# Fitting an antibody Fv to archaeal elongation factor 1-beta

The chemical problem at this site is a mixed surface: strands and loops that place nonpolar side chains beside carboxylates, lysines and exposed peptide backbone. A binder has to cover the greasy parts without stranding polar groups that would otherwise face water. The target is elongation factor 1-beta from a Candidatus Aenigmatarchaeota archaeon, possibly a single domain of it, and the binder is an antibody Fv.

Target sequence: MGDVAVSLKIMPESPDTDLEKIKEDISKKIEIKDSKIEPLAFGLKALKILIIIPDEGMKNIENEIRSIDGISEVEIESSTVV

Starting Fv: VH: EVKLQESGAELVKPGASVKLSCKASGYTFTDYYYDWVKQRPGQGLEWIGNIDPEDGETNYNEKFKNKATLTVDTSSSTAYMQLSSLTSDDSAVYYCARNMKSNSKKPKSFTLFWGQGTSVTVSS VL: DIVMTQSQKFMSTSVGDRVSITCKASQNVYPVVSWYQQKPGKSPKPLIYWAKMRDTGVPDRFTGSRSGTDFTLTISNVQSEDLADYFCEQLLEYPVTFGAGTKLELK

Modelled complex:
């Protein structure tokens, strides 16, 4: 059973949402290996993170991240066995 | 008081150009994007493009890329749209609208605000 | 381009009714959708931004909601002044696109 590198795209609930606070809250649940703020139209921003998890833990971590205040959407952009 | 004052109605001949203006007041002009939208009767709303007055960068709908040119004059807090090579299809009401800029600056209002529109009529 | 589809062009209602106007995005636009009211001869007036946030001064009877790519503007206790066209708009990516509008008529 290998580990999986997962890229996630995190959309906030409103344009006022503090993405740095969201990143901080995610980091309390799982180690973030890399992150960036992705610009969208009109200066809107999404948070992209890279995490490494056991393959069987994918569904659980996605649900835990979705439970964080201020998150509207969590999208898996890629997953790769490492 | 937040205001977007658009220029007056235009009656123009085919093949000509027209430059529409949208003067902002009551807030910091450079804190927002300025969008232009076309509305023909029965055709709904079409987004033409926008401009960031802070650096002058524009985004155009491909449909209007060769029709419209967006500029700003920050010293007068005015956004402009020039329409070229006018045809009867260009007859419409054109709106300017202030649109949000989502960055570390927090504008006082998150309200999207539309001007009252400028009627352009192209007739032979 | 992202297509915003308002399947009902017209809706008839009575004062005091509850109506729901729908808008479907052709792809995921997250919550980056706004709603506008436009009365004849007037410019659009913003009602809702970010799918559910009421703009300043918008009465509580206007609410926005999202389920996946389906967006809904609900008007409870419809008033005669609510007769207007209602448009959705996505702001996630360029070009910005609008729904074709739903005209609310009083019966």
């Amino acid at each position: 059973m290998g580990d999986v590198a997962v890229s996630l795209k995190i959309m906030p609930e409103s344009p006022d949402t503090d993405l740095e606070k969201i990143k901080e809250d995610i980091s309390k649940k799982i180690e973030i290996k890399d992150s960036k703020i992705e610009p969208l139209a009109f200066g809107l921003k999404a948070l992209k993170i890279l995490i490494i998890i056991p393959d069987e833990g994918m569904k659980n971590i996605e649900n835990e991240i979705r439970s964080i205040d201020g998150i509207s959407e969590v999208e898996i952009e890629s997953s790769t066995v490492v | 008081e937040v205001k977007l004052q658009e220029s007056g109605a235009e009656l123009v001949k085919p093949g000509a150009s027209v430059k529409l203006s949208c003067k902002a007041s009551g807030y910091t002009f450079t804190d927002y994007y300025y969008d232009w939208v076309k509305q023909r009767p029965g055709q709904g709303l079409e987004w033409i493009g926008n401009i960031d007055p802070e650096d002058g960068e524009t985004n155009y709908n491909e449909k209007f890329k060769n029709k419209a040119t967006l500029t700003v004059d920050t010293s007068s807090s005015t956004a402009y749209m020039q329409l070229s090579s006018l045809t009867s299809d260009d007859s419409a009401v054109y709106y300017c609208a202030r649109n949000m800029k989502s960055n570390s600056k927090k504008p006082k209002s998150f309200t999207l605000f539309w001007g009252q529109g400028t009627s352009v009529t192209v007739s032979s | 381009d992202i297509v915003m589809t308002q399947s009902q062009k017209f809706m008839s209602t009575s004062v005091g009714d509850r109506v729901s106007i729908t808008c479907k995005a052709s792809q995921n636009v997250y919550p980056v959708v706004s709603w506008y009211q436009q009365k004849p001869g007037k410019s659009p007036k913003p009602l809702i931004y970010w799918a559910k946030m009421r703009d300043t001064g918008v009465p509580d009877r206007f609410t926005g909601s999202r389920s996946g790519t389906d967006f809904t503007l609900t008007i409870s206790n419809v008033q005669s002044e609510d007769l207007a066209d209602y448009f959705c708009e996505q702001l996630l990516e360029y070009p910005v696109t609008f729904g074709a509008g739903t005209k609310l008529e009083l019966k």

Every structure and every effect on binding described here is computed, not measured. Numbering runs sequentially along each chain, without an antibody numbering scheme. Binder residues carry a VH or VL label, and unlabelled residues belong to the target. Each mutant is made from, and compared with, the best design so far, called the baseline. The first baseline is the starting Fv, which the model cannot place on the target with confidence.

## 1. VL p.Tyr30Leu + p.Tyr94Phe

VL Tyr30 in CDR-L1 gives up its ring, and VL Tyr94 in CDR-L3 gives up its hydroxyl. With the complex still undefined, neither has known contacts.

The mutant scores below the baseline and is dropped. Its placement is also uncertain, so contacts cannot explain the result. Both mutations remove a hydrogen-bonding group, but their effects cannot be separated.

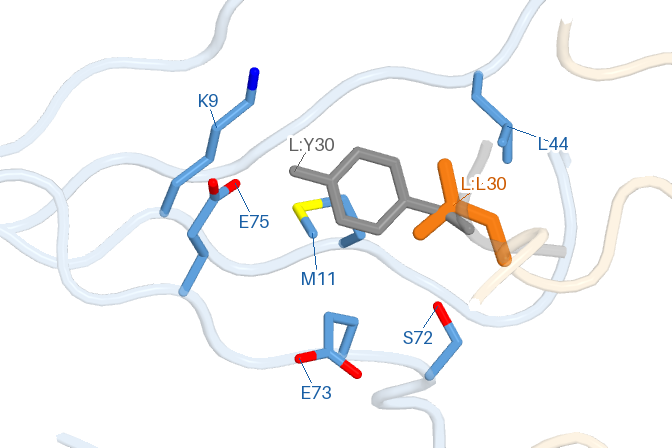
VL p.Tyr30Leu is shown with the old side chain in gray, the new one in orange and target residues, including Lys9, Met11, Glu73 and Glu75, in blue. Only one of the repeated predictions is pictured each time, with dashes for its possible hydrogen bonds; the text counts only contacts that most of the models share.

## 2. VL p.Pro31Leu + p.Trp50Asn + p.Tyr94Val

This mutant touches all three VL loops, exchanging a rigid proline for leucine and two aromatics for smaller residues. None of the originals has a dependable position against the target.

It comes out behind in the prediction, again without a settled binding mode. Losing two large rings may leave less surface to bury, though no structure supports that guess. The starting Fv stays.

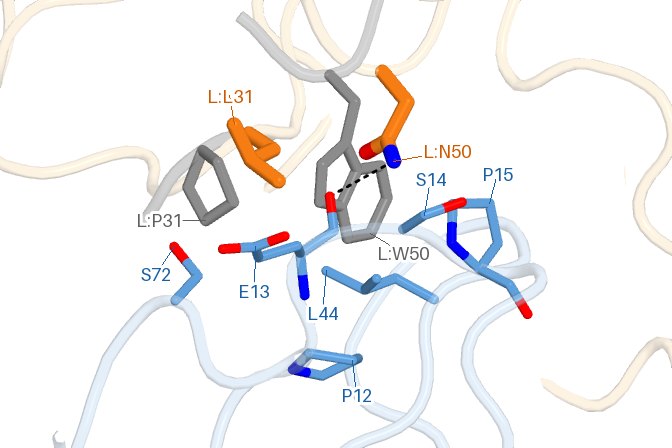
VL p.Trp50Asn and p.Pro31Leu are drawn with the target's Pro12 to Pro15, Leu44 and Ser72.

## 3. VH p.Asn50Ile + VL p.Leu91Val + p.Val96Glu

VH Asn50 in CDR-H2 becomes hydrophobic, while in CDR-L3, VL Leu91 shrinks and VL Val96 takes a negative charge. Their partners on the target are unknown at this stage.

The combination scores below the baseline and is set aside. No reliable complex emerges. These positions usually lie near the floor of an antibody's combining site, where burying a glutamate could be costly, but no single mutation can be blamed.

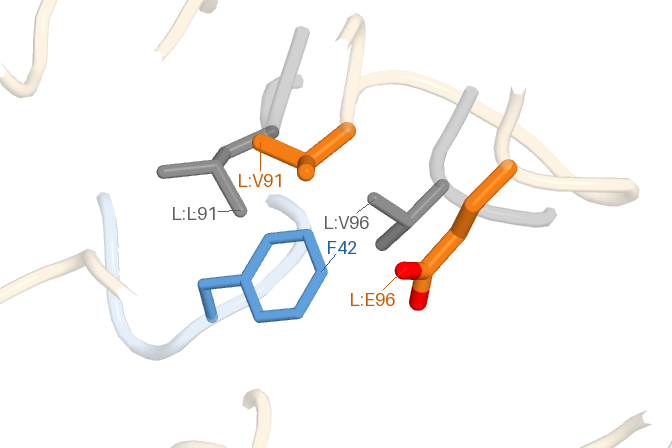
VL p.Leu91Val and p.Val96Glu appear beside the target's Phe42.

## 4. VH p.Asn99His

At the base of CDR-H3, the small amide of VH Asn99, which has no assignable contacts, is replaced by an imidazole.

The mutant comes out ahead in the prediction and becomes the baseline. The Fv now has a credible position on the target, with VH His99 resting against Phe42. A flat ring probably offers this loop phenylalanine a better packing surface than an amide does.

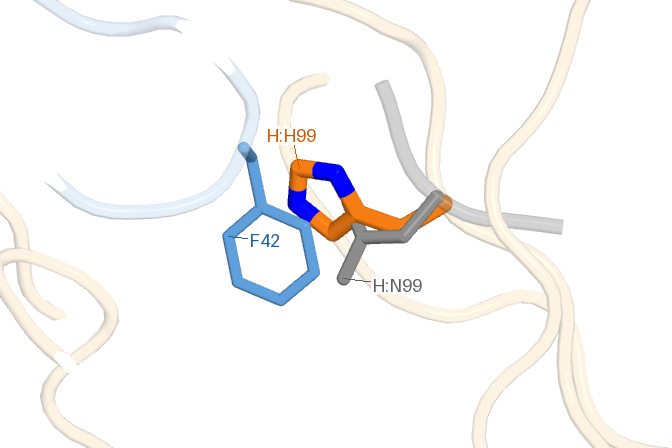
VH p.Asn99His is shown with the target's Phe42.

## 5. VL p.Pro31Phe

VL Pro31 in CDR-L1 only grazes Ser72, on one of the target's strands. The mutation puts a much larger side chain there.

Phenylalanine scores above proline and is kept. VL Phe31 lies properly against Ser72, so the likely gain is that its ring spans a gap that proline leaves open. Freeing the loop backbone from proline's constraint may also contribute.

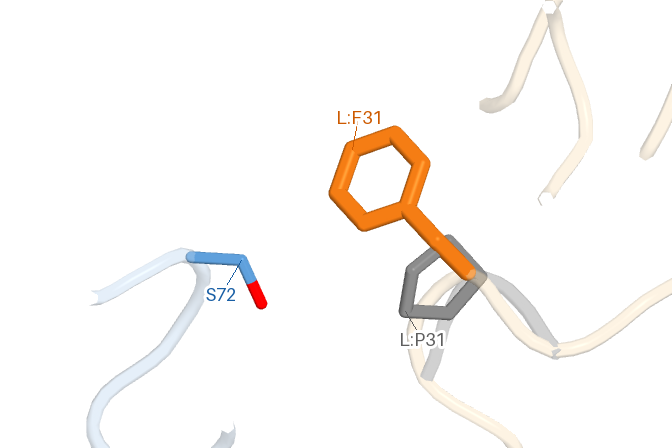
VL p.Pro31Phe is drawn next to the target's Ser72.

## 6. VL p.Leu91Ile + p.Tyr94Gly

Both positions are in CDR-L3. VL Leu91 contacts Phe42, while VL Tyr94 covers Ala41 and Phe42 and hydrogen-bonds to the Phe42 backbone.

The mutant falls far behind in the prediction and is discarded. The model can no longer place the Fv reliably. Glycine removes a whole wall from the pocket around Phe42, which is the more obvious suspect, but isoleucine's branching near the backbone could also disturb the fit.

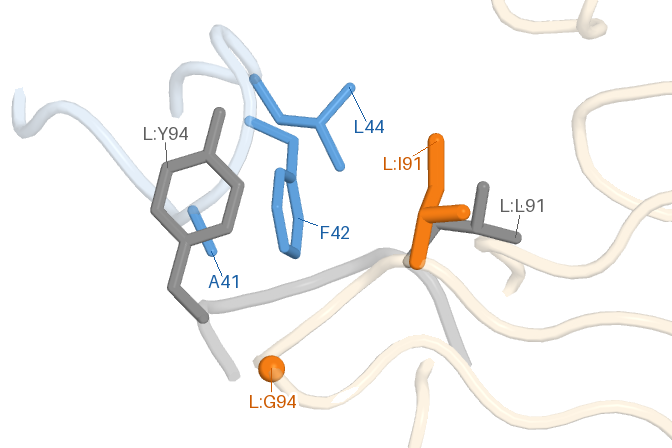
VL p.Tyr94Gly and p.Leu91Ile are shown with the target's Ala41, Phe42 and Leu44.

## 7. VH p.His99Tyr + VL p.Tyr94Met

VH His99, which sits against Phe42, gains a larger ring. VL Tyr94, with its packing on Ala41 and Phe42 and its bond to the target backbone, becomes a flexible methionine.

Together they score below the baseline, and the pair is not kept. VH Tyr99 still meets Phe42, but VL Met94 finds no lasting contact and the Fv shifts. VH Met100 now touches Phe42 and Gly43, and VH Ser102 trades Gly43 for Ala41 and loses its backbone bond to Phe42. VH Asp35 also leaves Phe42. The missing VL tyrosine plausibly unseats the interface, although neither mutation is tested alone.

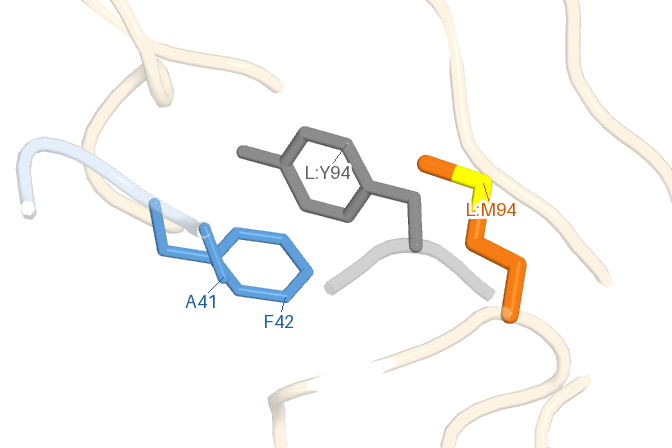
VL p.Tyr94Met appears with the target's Ala41 and Phe42.

## 8. VH p.Ser102Pro

VH Ser102 in CDR-H3 makes a backbone-to-backbone hydrogen bond with Phe42, bonds to the Gly43 backbone, and touches Gly43 and Leu44.

Proline comes out behind in the prediction, so serine stays. VH Pro102 keeps only the packing on Gly43, and VL Val32 loses Leu44. Proline has neither an amide hydrogen nor a hydroxyl, and in this version of the loop nothing appears to make up for the lost bonds.

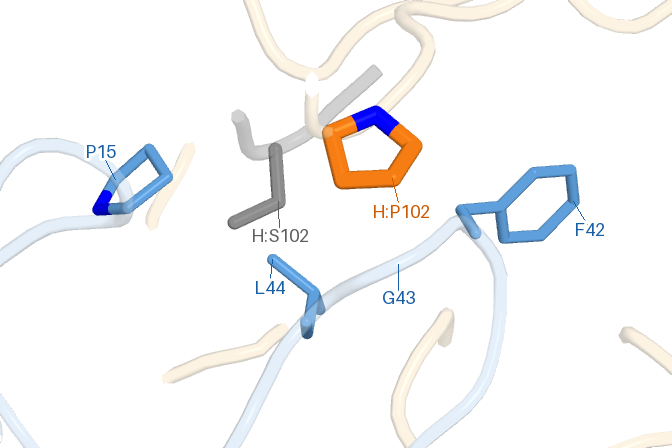
VH p.Ser102Pro is drawn with the target's Pro15, Phe42, Gly43 and Leu44.

## 9. VH p.Asn50Asp

VH Asn50 in CDR-H2 is at the very edge of contact with Phe42. Aspartate keeps its shape and adds a negative charge.

This mutant scores far below the baseline and is rejected. VH Asp50 is just as marginal a contact, but its surroundings change: VH Tyr33 and VH Asp35 come off Phe42, VH Ser102 loses its backbone bond to it, and VH Leu112 moves in. A second carboxylate near VH Asp35, beside a nonpolar ring, probably disrupts the pocket through repulsion or poor solvation. A residue can matter greatly while hardly touching the target.

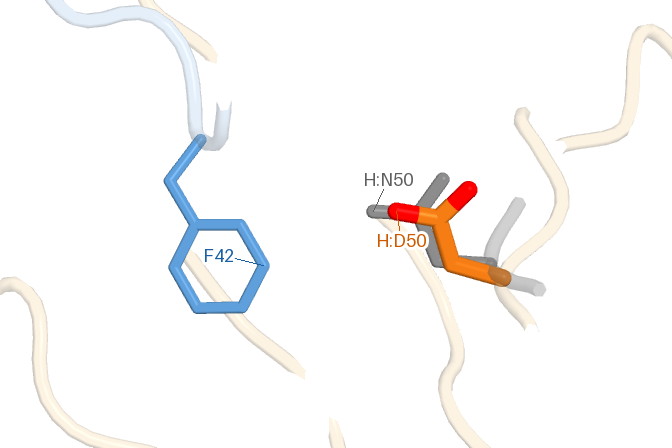
VH p.Asn50Asp is shown near the target's Phe42.

## 10. VL p.Tyr94Pro

Here VL Tyr94 changes alone. It packs against Ala41 and Phe42 and hydrogen-bonds to the backbone of the latter.

The prediction puts proline far behind, and tyrosine is retained. VL Pro94 still touches Phe42 but loses Ala41 and the hydrogen bond. The contacts of VH Asp35 with Phe42 and VL Val32 with Leu44 go too, as does the VH Ser102 backbone bond. Tyrosine seems to hold the target loop in register by combining a broad ring with a polar tip, a pairing that none of its replacements offers.

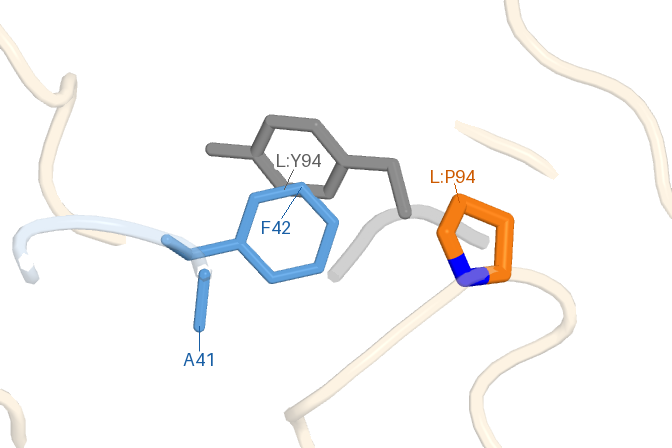
VL p.Tyr94Pro is drawn against the target's Ala41 and Phe42.

## 11. VH p.Ser102Tyr

VH Ser102, hydrogen-bonded to the backbones of Phe42 and Gly43 and touching Gly43 and Leu44, is exchanged for a bulky aromatic.

The mutant scores above the baseline and takes its place. VH Tyr102 keeps the backbone bond to Phe42, gives up the bond to Gly43, and packs across Pro15, Phe42, Gly43 and Leu44. Bridging two target loops with one ring likely outweighs the lost polar contact.

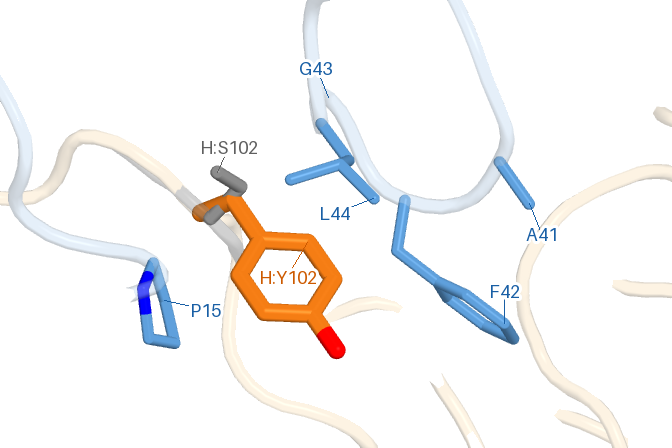
VH p.Ser102Tyr is shown among the target's Pro15, Ala41, Phe42, Gly43 and Leu44.

## 12. VL p.Tyr30Met

VL Tyr30 lies across the target's strands, touching Lys9, Met11 and Glu73 and hydrogen-bonding to Glu75.

Methionine comes out behind in the prediction and is not carried forward. It keeps Met11 and Glu73 but loses Lys9 and the Glu75 bond. VL Asn28 also loses its bond to Glu73, VL Trp50 its bond to the Glu13 backbone, and VL Val32 its contact with Leu44. This partly charged patch appears to suit a ring with a hydrogen-bond donor, which the leucine of mutant 1 also lacks.

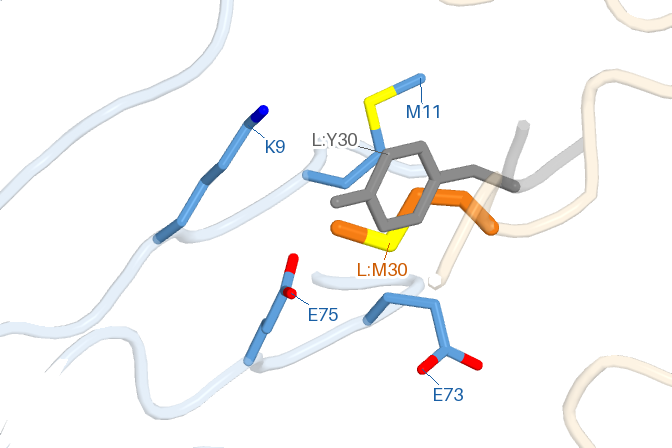
VL p.Tyr30Met appears with the target's Lys9, Met11, Glu73 and Glu75.

## 13. VH p.Asn103Asp

VH Asn103 in CDR-H3 only brushes Pro15 and Lys45. The mutation turns its amide into a carboxylate.

The result scores below the baseline, so asparagine stays. VH Asp103 skims Gly43 and Lys45 without forming a salt bridge. VL Asn28 gains a bond to Glu75, but VL Tyr30 loses Lys9 and VL Leu92 loses Leu40. The local contacts explain little, though the acidic loop around Pro15, with Glu13 and Asp16, may repel the new charge.

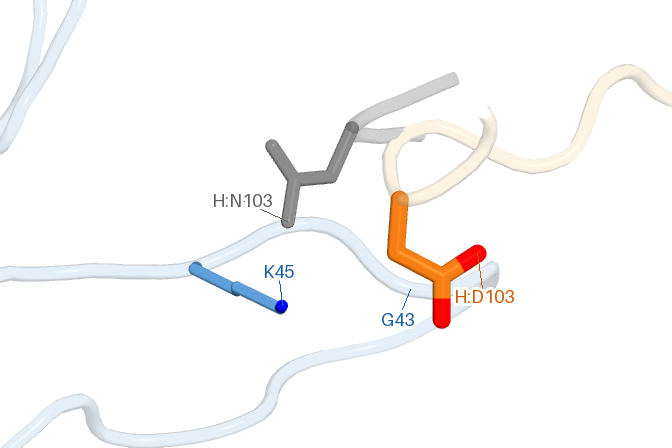
VH p.Asn103Asp is shown with the target's Gly43 and Lys45, the old binder laid onto the new pose.

## 14. VH p.Met100Pro + p.Tyr102Pro + VL p.Met53Lys

Two prolines enter CDR-H3. VH Met100 scarcely reaches Phe42, whereas VH Tyr102 spans Pro15, Phe42, Gly43 and Leu44 and holds the backbone bond to Phe42. VL Met53 in CDR-L2 has no consistent target contact.

The triple mutant comes out ahead in the prediction, and all three mutations are carried forward. VH Pro100 remains marginal, VL Lys53 stays clear of the target, and VH Pro102 touches only Pro15 and Gly43. The gains are elsewhere: VH Tyr33 bonds to the Gly43 backbone, the VH Asn103 backbone bonds to Asp16, and VH Phe110 reaches Phe42.

The prolines may favor a loop shape that repays the lost bond, compensation that is absent in mutant 8. The lysine could also complement the target's acidity from a distance. The credit belongs to the combination.

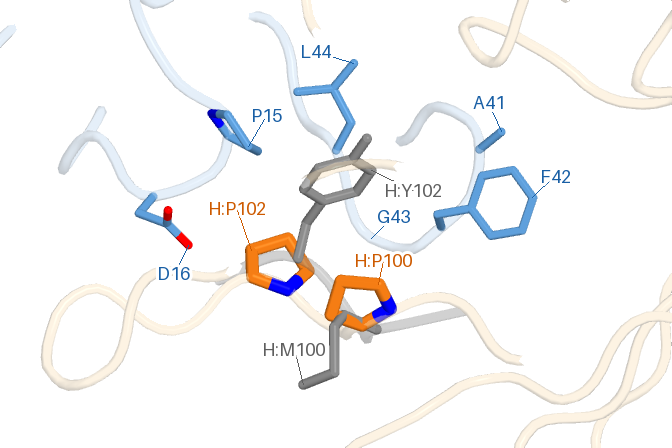
VH p.Tyr102Pro and p.Met100Pro are drawn with the target's Pro15, Asp16 and Ala41 to Leu44.

## 15. VH p.His99Tyr + p.Asn103Tyr

VH His99 rests on Phe42, and VH Asn103 bonds to Asp16 through its backbone. Both become tyrosine.

This pair scores above the baseline and is kept. VH Tyr99 maintains the Phe42 contact. VH Tyr103 preserves the backbone bond, packs on Asp16 and adds a hydrogen bond to the Thr17 backbone. VH Lys108 forms a salt bridge with Asp16, and VH Phe110 moves from Phe42 and Leu44 to Asp16, while VH Tyr33 loses its Gly43 bond.

A fuller grip on the acidic loop is the likely benefit, though neither mutation is isolated. VH Tyr99 is evidently tolerated here, which strengthens the suspicion of VL Met94 in mutant 7.

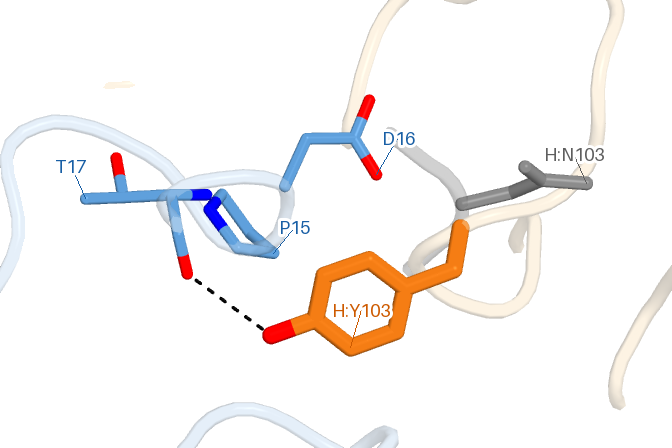
VH p.Asn103Tyr is shown with the target's Pro15, Asp16 and Thr17.

## The resulting design

Mutant 15 is the best design overall. It scores far above the starting Fv in the prediction, and its modelled interface is confident. Relative to the start, it carries VH p.Asn99Tyr + p.Met100Pro + p.Ser102Pro + p.Asn103Tyr and VL p.Pro31Phe + p.Met53Lys.

Final Fv: VH: EVKLQESGAELVKPGASVKLSCKASGYTFTDYYYDWVKQRPGQGLEWIGNIDPEDGETNYNEKFKNKATLTVDTSSSTAYMQLSSLTSDDSAVYYCARYPKPYSKKPKSFTLFWGQGTSVTVSS VL: DIVMTQSQKFMSTSVGDRVSITCKASQNVYFVVSWYQQKPGKSPKPLIYWAKKRDTGVPDRFTGSRSGTDFTLTISNVQSEDLADYFCEQLLEYPVTFGAGTKLELK

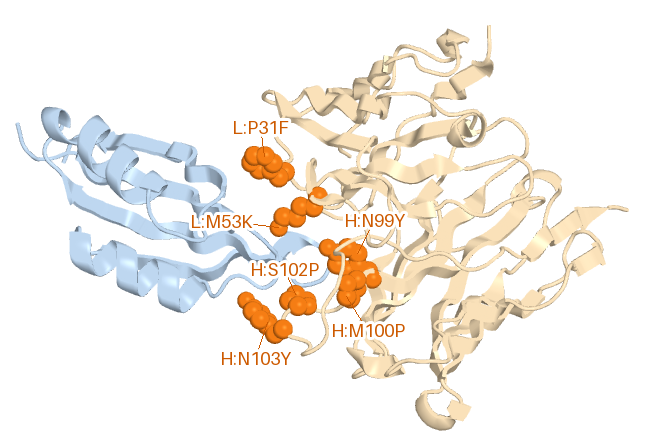
The whole final complex is shown with the target in pale blue, the binder in pale orange and the side chains that differ from the start as orange spheres.

## What this target wants

The predictions favor enclosing Phe42 from both chains, using VH Tyr33, VH Asp35 and VH Tyr99 together with VL Leu91, VL Tyr94 and VL Val96. VH position 99 suits a ring, and VL position 94 suits tyrosine, which both packs and bonds to the target backbone. VL Leu92 secures the adjoining stretch, touching Leu40 and pairing its backbone with that of Ala41.

On the strands, the predictions favor tyrosine at VL position 30, covering Met11 and bonding to Glu75, and phenylalanine at VL position 31 against Ser72. VL Asn28 and the framework residue VL Arg66 provide polar partners for Glu73.

Along the loop from Glu13 to Thr17, the favored design offers rings, hydrogen bonds and positive charge, through VL Trp50, VH Tyr103, VH Phe110 and VH Lys108. VH position 102 does well reaching Pro15, either as tyrosine or as proline accompanied by the other mutations of mutant 14.

The predictions argue against replacing VL Tyr30 or VL Tyr94, introducing aspartate at VH position 50 or 103, and exchanging VH Ser102 for proline on its own.